User: The target is a PqqD family protein from Sphingomonas: MSADNPTFVRARDLLEAELGDELVALDARDGLCFGFNDVATAIWRQLATPTALSDLVDHLVADYDVTPTQCREDVSAALEIMAEHRLIRTI

The starting nanobody is: QVQLQESGGGLVQAGGSLRLSCAASGTTYSINIVGWYRQAPGKERELVAGITSNGSTLYADSVKSRFTISRDNAKNTVYLQMNSLKPEDTAVYYCAAWRGSGVSPGYWGQGTQVTVSS

A model of the two together, with the target as the first chain:
Amino acid sequence: MSADNPTFVRARDLLEAELGDELVALDARDGLCFGFNDVATAIWRQLATPTALSDLVDHLVADYDVTPTQCREDVSAALEIMAEHRLIRTI
Amino acid sequence: QVQLQESGGGLVQAGGSLRLSCAASGTTYSINIVGWYRQAPGKERELVAGITSNGSTLYADSVKSRFTISRDNAKNTVYLQMNSLKPEDTAVYYCAAWRGSGVSPGYWGQGTQVTVSS
Repeated sequence: MSADNPTFVRARDLLEAELGDELVALDARDGLCFGFNDVATAIWRQLATPTALSDLVDHLVADYDVTPTQCREDVSAALEIMAEHRLIRTI
Repeated sequence: QVQLQESGGGLVQAGGSLRLSCAASGTTYSINIVGWYRQAPGKERELVAGITSNGSTLYADSVKSRFTISRDNAKNTVYLQMNSLKPEDTAVYYCAAWRGSGVSPGYWGQGTQVTVSS
């Protein structure tokens, strides 16, 4: 839809800790904790500001040895899980 | 599902040592990150130490050089060696674990009390 290139932003404030290229995070309000692998961490960092899907894919393709199609699939899968846990919202 | 069981807490005098264990059971094959949090009364839960499956570690500034996190994959167990303990280390210590794919919600243990007396 217009959601072919949706814009996402963080929807939770987390207490974060970096472990190598990965991240662990705690929402102190409800006690939920989350782990982010290296790709998810990179996505999460970009989403400190509203960021379109295409821009996320462009950033990650530049940093990883993957095709743009595979990158978009991986980014979209990570975003679905983040949305499921209310870590992000669309604008 | 993953179950985490902490052990090794207790009462210790300042300057002493304790070793906490976090044993994981259940569907543990994809656990990638294990961490120790602590929560003192009236305070927020804070990350103390973490370890990834490839051995990367993190320590809170307040425990650096005194605490060591380590992992025994054969036993599905992560340890927190706590040396030079201080009364300010008194808290309930919680183990947490995360799977390595994408974004994963964490699993918590029940917590183990550590009390450091002066």

Where does it sit on the target?

Reply: Structures and binding outcomes here are all computed, not measured. With each chain numbered sequentially, not by an antibody scheme, the binder's CDR3 runs along the target strand from C33 to N37, joined by backbone hydrogen bonds, and reaches the helical target residues M82 and H85. CDR1, CDR2 and the framework cover target A17, L19, E22, V24 and L26. Each trial is compared with the baseline, the best design so far.

User: Binder S101, in CDR3, grazes target N37. What is the binding consequence of S101A?

Reply: Reduced binding is predicted, so serine stays. The variant has no reliable pose, and the faint original contact does not explain why removing the hydroxyl matters.

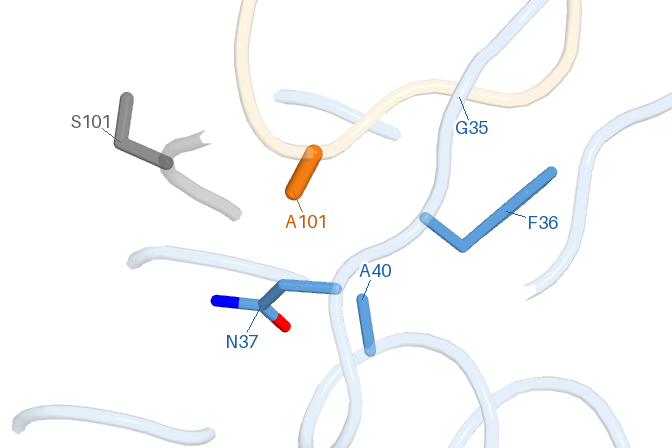
S101A, laid onto the baseline pose near target G35, F36, N37 and A40, with the old side chain gray, the new one orange and target residues blue. Each close-up shows one of several predicted models, with close polar atoms joined by dashes; the text follows the consensus of the predictions, so the two can differ.

User: Binder P105, also in CDR3, rests against target H85. Does P105Y compromise binding?

Reply: Yes, predicted binding is compromised, and the baseline stands. The variant cannot be placed with confidence. Tyrosine removes proline's backbone restraint and adds a broad ring, which may fit poorly here.

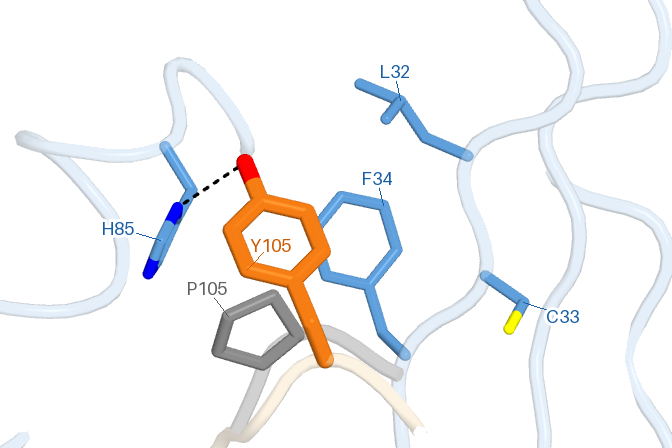
P105Y beside target L32, C33, F34 and H85.

User: W98 in the binder's CDR3 lies against target V24, C33, F34 and G35, and hydrogen-bonds to the F34 backbone. Is W98E expected to bind less well than the baseline?

Reply: Yes, far weaker binding is predicted, so tryptophan stays. No dependable pose emerges. Glutamate probably fails because it brings a charge to a largely nonpolar patch, with neither the indole's surface nor its hydrogen-bond donor.

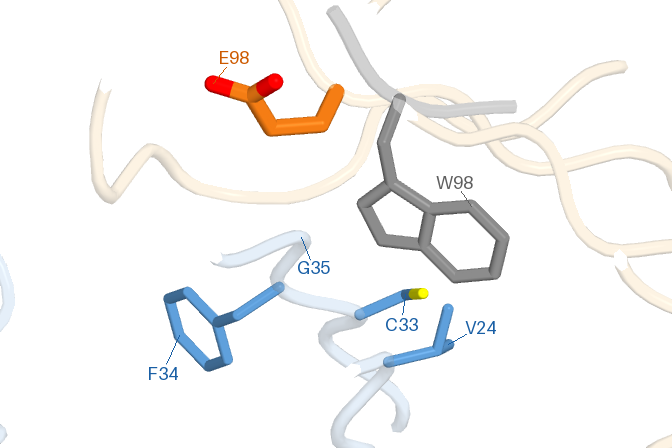
W98E with target V24, C33, F34 and G35.

User: Return to binder P105, against target H85. Is the prediction for P105N a stronger binder, a weaker binder, or no change?

Reply: A much weaker binder, by prediction, and it is dropped. Its placement is uncertain. A short, polar asparagine may give up proline's rigidity and nonpolar contact while offering little in return.

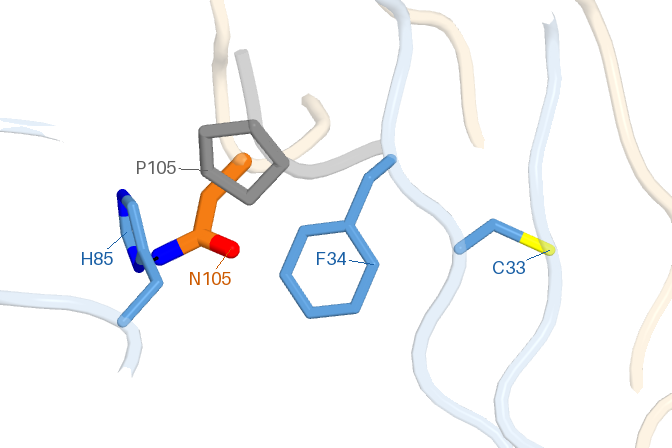
P105N near target C33, F34 and H85.

User: Binder S104, in CDR3, pairs backbone to backbone with target G35. Claim: S104T and the baseline are predicted to bind about equally. True or false?

Reply: False; the variant is predicted to bind worse, so serine remains. There is no trustworthy pose to inspect. Threonine can make the same backbone bond in principle, so its extra methyl may crowd the closely paired chains.

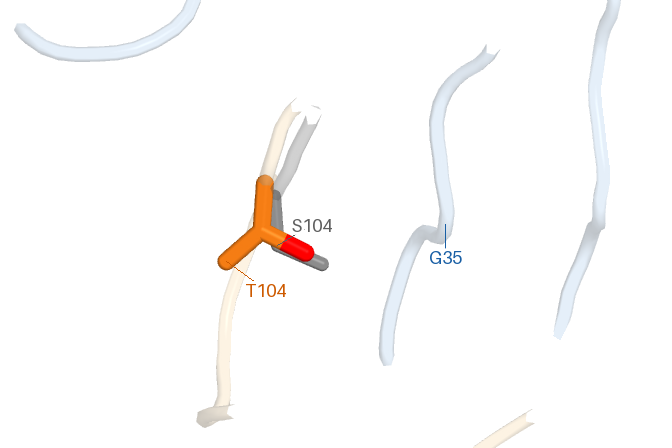
S104T next to target G35.

User: P105R puts arginine in place of the binder proline touching target H85. Does binding go up, down, or stay flat?

Reply: Up, in the prediction, and P105R enters the baseline. Arginine lies against target L32. Its long, flexible stem may find a fit that tyrosine and asparagine cannot. Its charge could also suit this acidic target, although no salt bridge appears.

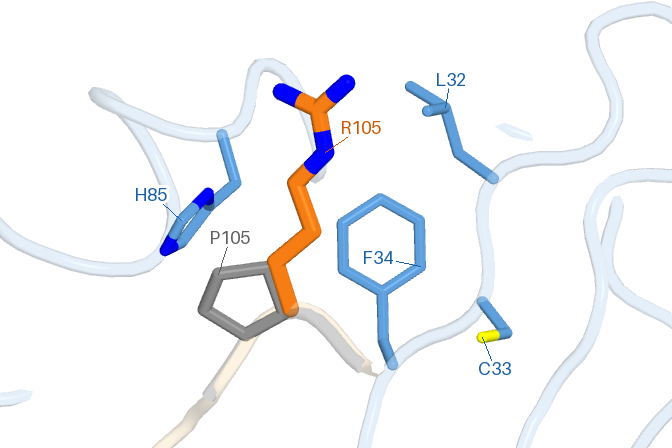
P105R among target L32, C33, F34 and H85.

User: Binder R105 now contacts target L32. Summarise what R105H does to binding.

Reply: Predicted binding is greatly reduced, so arginine stays. Histidine still touches target L32, so that contact alone cannot explain arginine's advantage. The pose shifts: binder V103 gains target F34, but binder I33, Y37 and W98 lose their packing against target E22, L26 and V24, respectively. As with tyrosine, a rigid ring may be hard to accommodate here.

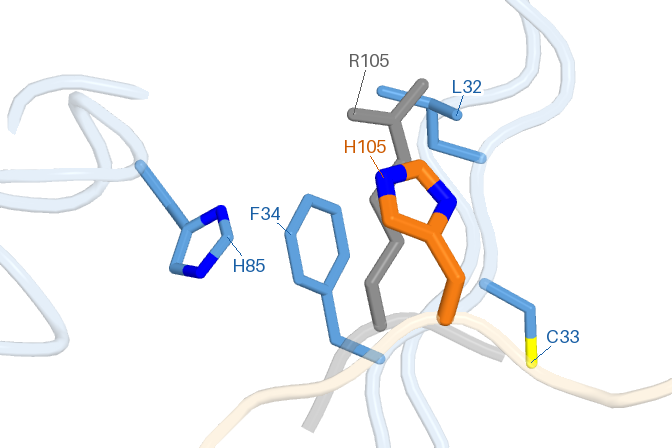
R105H with target L32, C33, F34 and H85.

User: Binder I33, in CDR1, sits against target E22 and V24. Tell me if I33W compromises binding.

Reply: Yes, severely, according to the prediction, and isoleucine is retained. The variant finds no convincing pose. The space that suits a compact aliphatic side chain is probably too small for an indole.

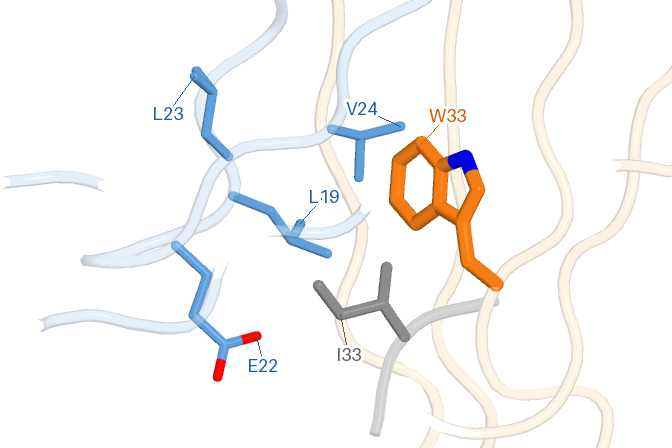
I33W near target L19, E22, L23 and V24.

User: Binder S101 only brushes target N37. Would one expect S101R to bind less well than the baseline?

Reply: No, comparable binding is expected, and the baseline keeps serine. Arginine makes no lasting contact with the target and may simply point into solvent.

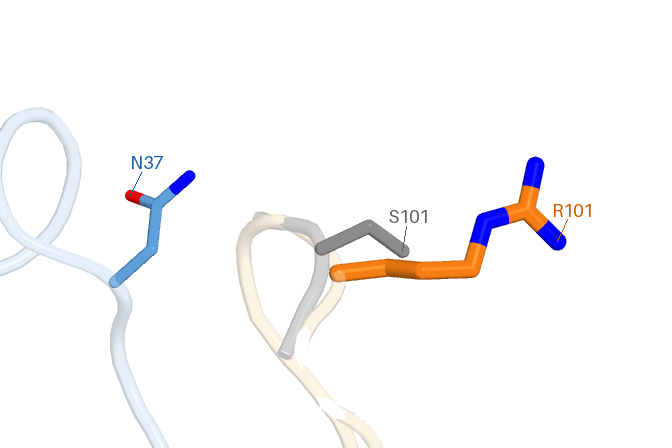
S101R beside target N37.

User: Binder L58, in CDR2, covers target A17 and L19. Sort L58Y: stronger, weaker, or no change?

Reply: No change is predicted, so it is not adopted. Tyrosine covers the same target residues, suggesting that its ring replaces leucine's nonpolar surface without adding anything useful.

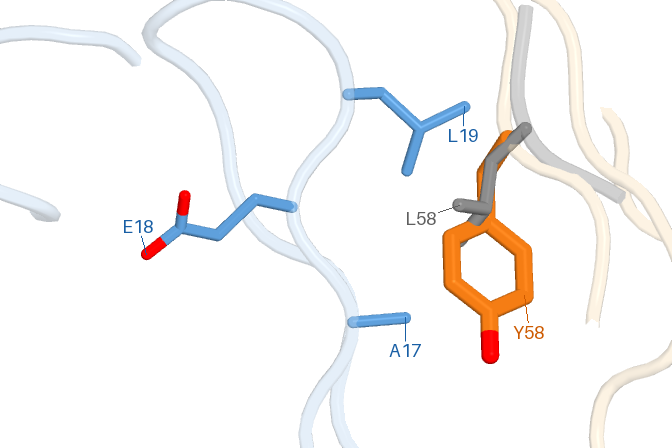
L58Y with target A17, E18 and L19.

User: Binder G102, in CDR3, makes a backbone hydrogen bond with target N37. True or false: G102V is expected to bind about as well as the baseline?

Reply: False; it is predicted to bind better and is carried forward. Valine keeps the backbone bond and reaches A78 and I81 on the target helix. Neighbouring binder V103 gains target I81, H85 and L87 while losing M82. The likely benefit is burial of nonpolar surface that glycine, lacking a side chain, leaves uncovered.

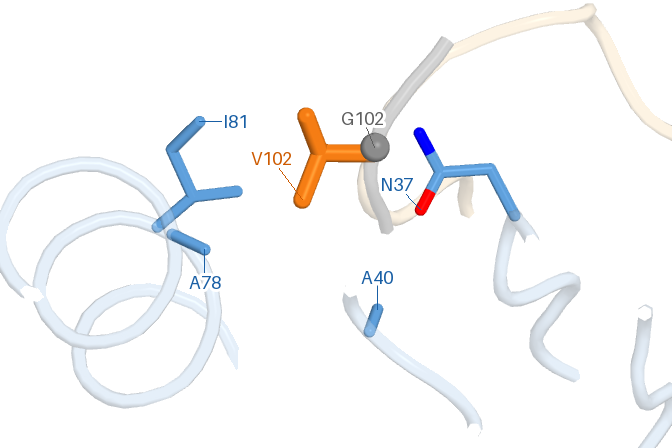
G102V among target N37, A40, A78 and I81.

User: Binder G106, further along CDR3, pairs with the backbone of target C33. Up, down, or flat for G106A?

Reply: Computed binding goes up, and G106A joins the baseline. The backbone pairing persists while other contacts rearrange. Binder Y37 trades target L26 for C33, and binder V103 regains target M82. Binder W98 and W108 lose their hydrogen bonds to the backbones of target F34 and G31, respectively. These mixed changes give no clear explanation, but alanine may help by making the loop less flexible.

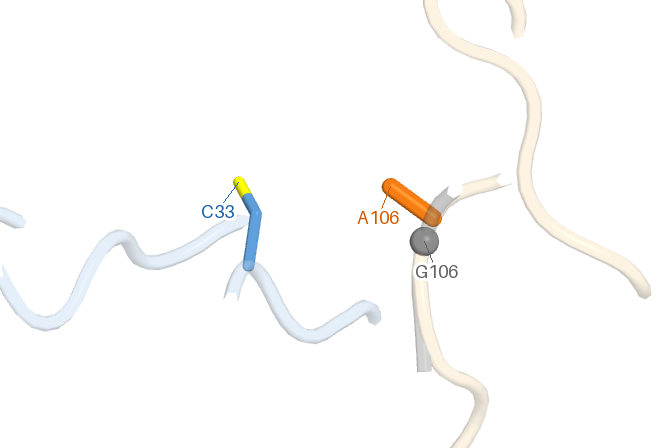
G106A next to target C33.

User: Binder L58 still lies over target A17 and L19. What follows for binding from L58I?

Reply: Predicted binding is essentially unaltered, and the baseline is kept. Isoleucine retains those contacts and adds target E18. Its chemistry is close to leucine's, and the extra contact apparently contributes little.

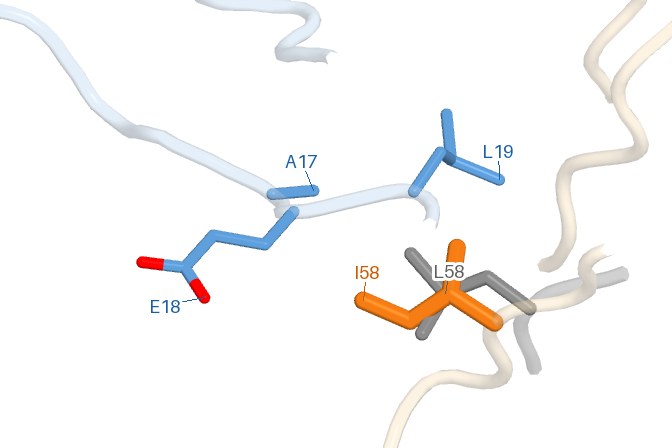
L58I alongside target A17, E18 and L19.

User: In this baseline, binder S101 forms a backbone hydrogen bond with target N37. Does S101L compromise binding?

Reply: Yes, modelled binding is badly compromised, so serine stays. No reliable pose is found. With alanine also unfavorable and arginine tolerated, this position may prefer a polar side chain, though those trials use different baselines.

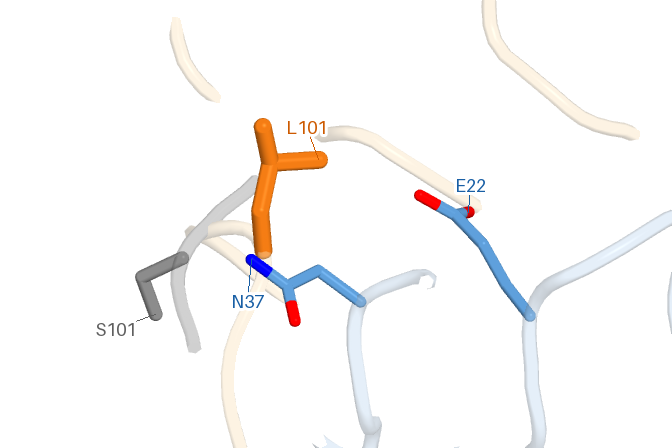
S101L, laid onto the baseline pose, with target E22 and N37.

User: Binder N32, in CDR1, hydrogen-bonds to target E22, and binder T52, in CDR2, touches target L19. Is N32H+T52F predicted to bind less well than the baseline?

Reply: Yes, much weaker binding is predicted, and neither substitution is kept. The pose is unresolved. Histidine might disrupt the hydrogen bond, or phenylalanine might crowd target L19, but their effects cannot be separated.

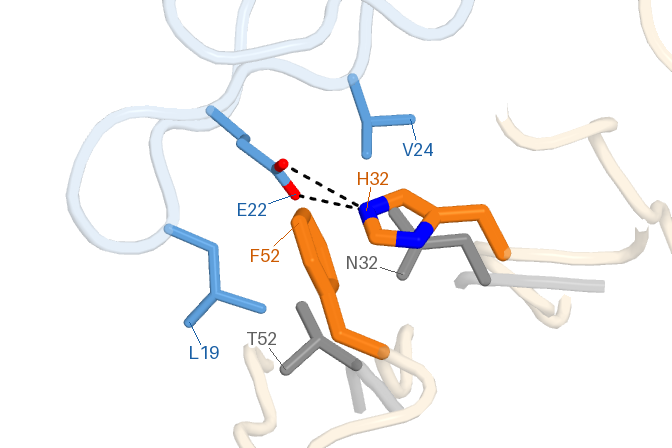
N32H+T52F near target L19, E22 and V24.

User: Binder L58 contacts target A17 and L19, while binder R99, in CDR3, has no consistent target partner. Which bin takes L58K+R99E: stronger, weaker, or no change?

Reply: Stronger, by prediction, and both substitutions enter the baseline. Lysine keeps target L19 but not A17, and glutamate has no stable target contact either. Binder framework residue L47 gains target V24, while binder S101 loses its backbone bond to target N37. Lysine's stem may supply enough nonpolar surface while the altered charges help indirectly. The contacts do not settle the cause, and neither substitution can be credited alone.

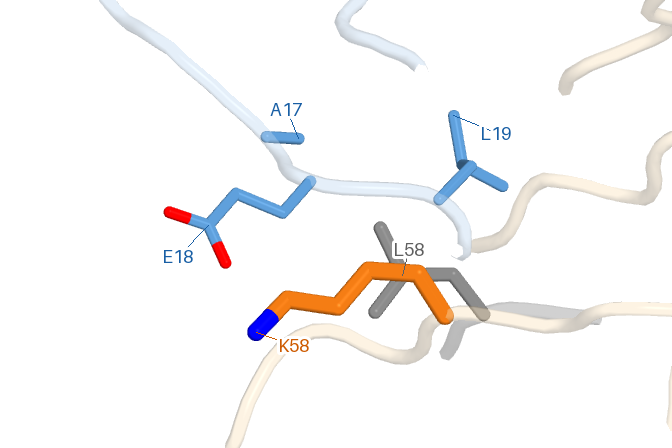
L58K with target A17, E18 and L19.

User: Binder G50 and T57, in CDR2, each skim target L19. Claim: G50N+T57N and the baseline are expected to bind about equally. True or false?

Reply: False; the variant is predicted to bind worse and is set aside. Binder N50 presses against target L19, while N57 still only skims it. Binder I33 moves from target E22 to L19, binder L47 loses target V24, and binder K58 loses target L19. A side chain at position 50 may displace its neighbours, though the paired substitutions leave that uncertain.

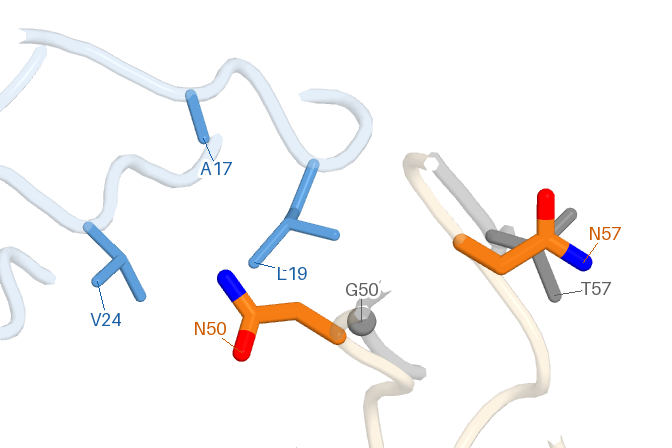
G50N+T57N near target A17, L19 and V24.

User: Which design is best overall?

Reply: It carries L58K+R99E+G102V+P105R+G106A. It is predicted to bind far better than the start, with a confidently modelled interface.

Its sequence is: QVQLQESGGGLVQAGGSLRLSCAASGTTYSINIVGWYRQAPGKERELVAGITSNGSTKYADSVKSRFTISRDNAKNTVYLQMNSLKPEDTAVYYCAAWEGSVVSRAYWGQGTQVTVSS

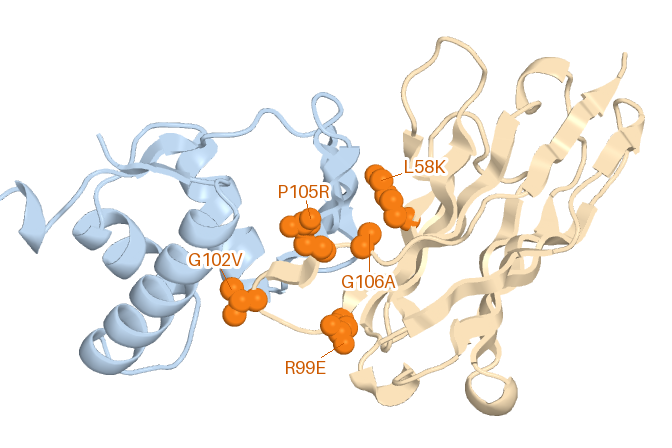
The whole final complex, with the target pale blue, the binder pale orange and side chains that differ from the start as orange spheres.

User: What does this target want from a binder?

Reply: The predictions favor a CDR3 that pairs with the target strand, with binder positions 102, 104 and 106 bonding to the backbones of target N37, G35 and C33. Along that stretch they favor valine at 102 to join V103 against the target helix, serine over threonine at 104, and alanine over glycine at 106. Flexible arginine does best among the residues tried at 105, lying against target L32, F34 and H85 in the final model.

Binder W98 supplies a broad aromatic face over target V24 and C33 to G35. Nearby, the favored design keeps compact I33 against target E22 and V24, N32 bonded to target E22, and T52 on target L19. Binder position 58 is more permissive, with lysine favored in combination with E99.

The predictions argue against glutamate at binder position 98, tryptophan at 33, aromatic rings or asparagine at 105, and alanine or leucine at 101. They also disfavor N32H+T52F and G50N+T57N, both of which add bulk near target L19.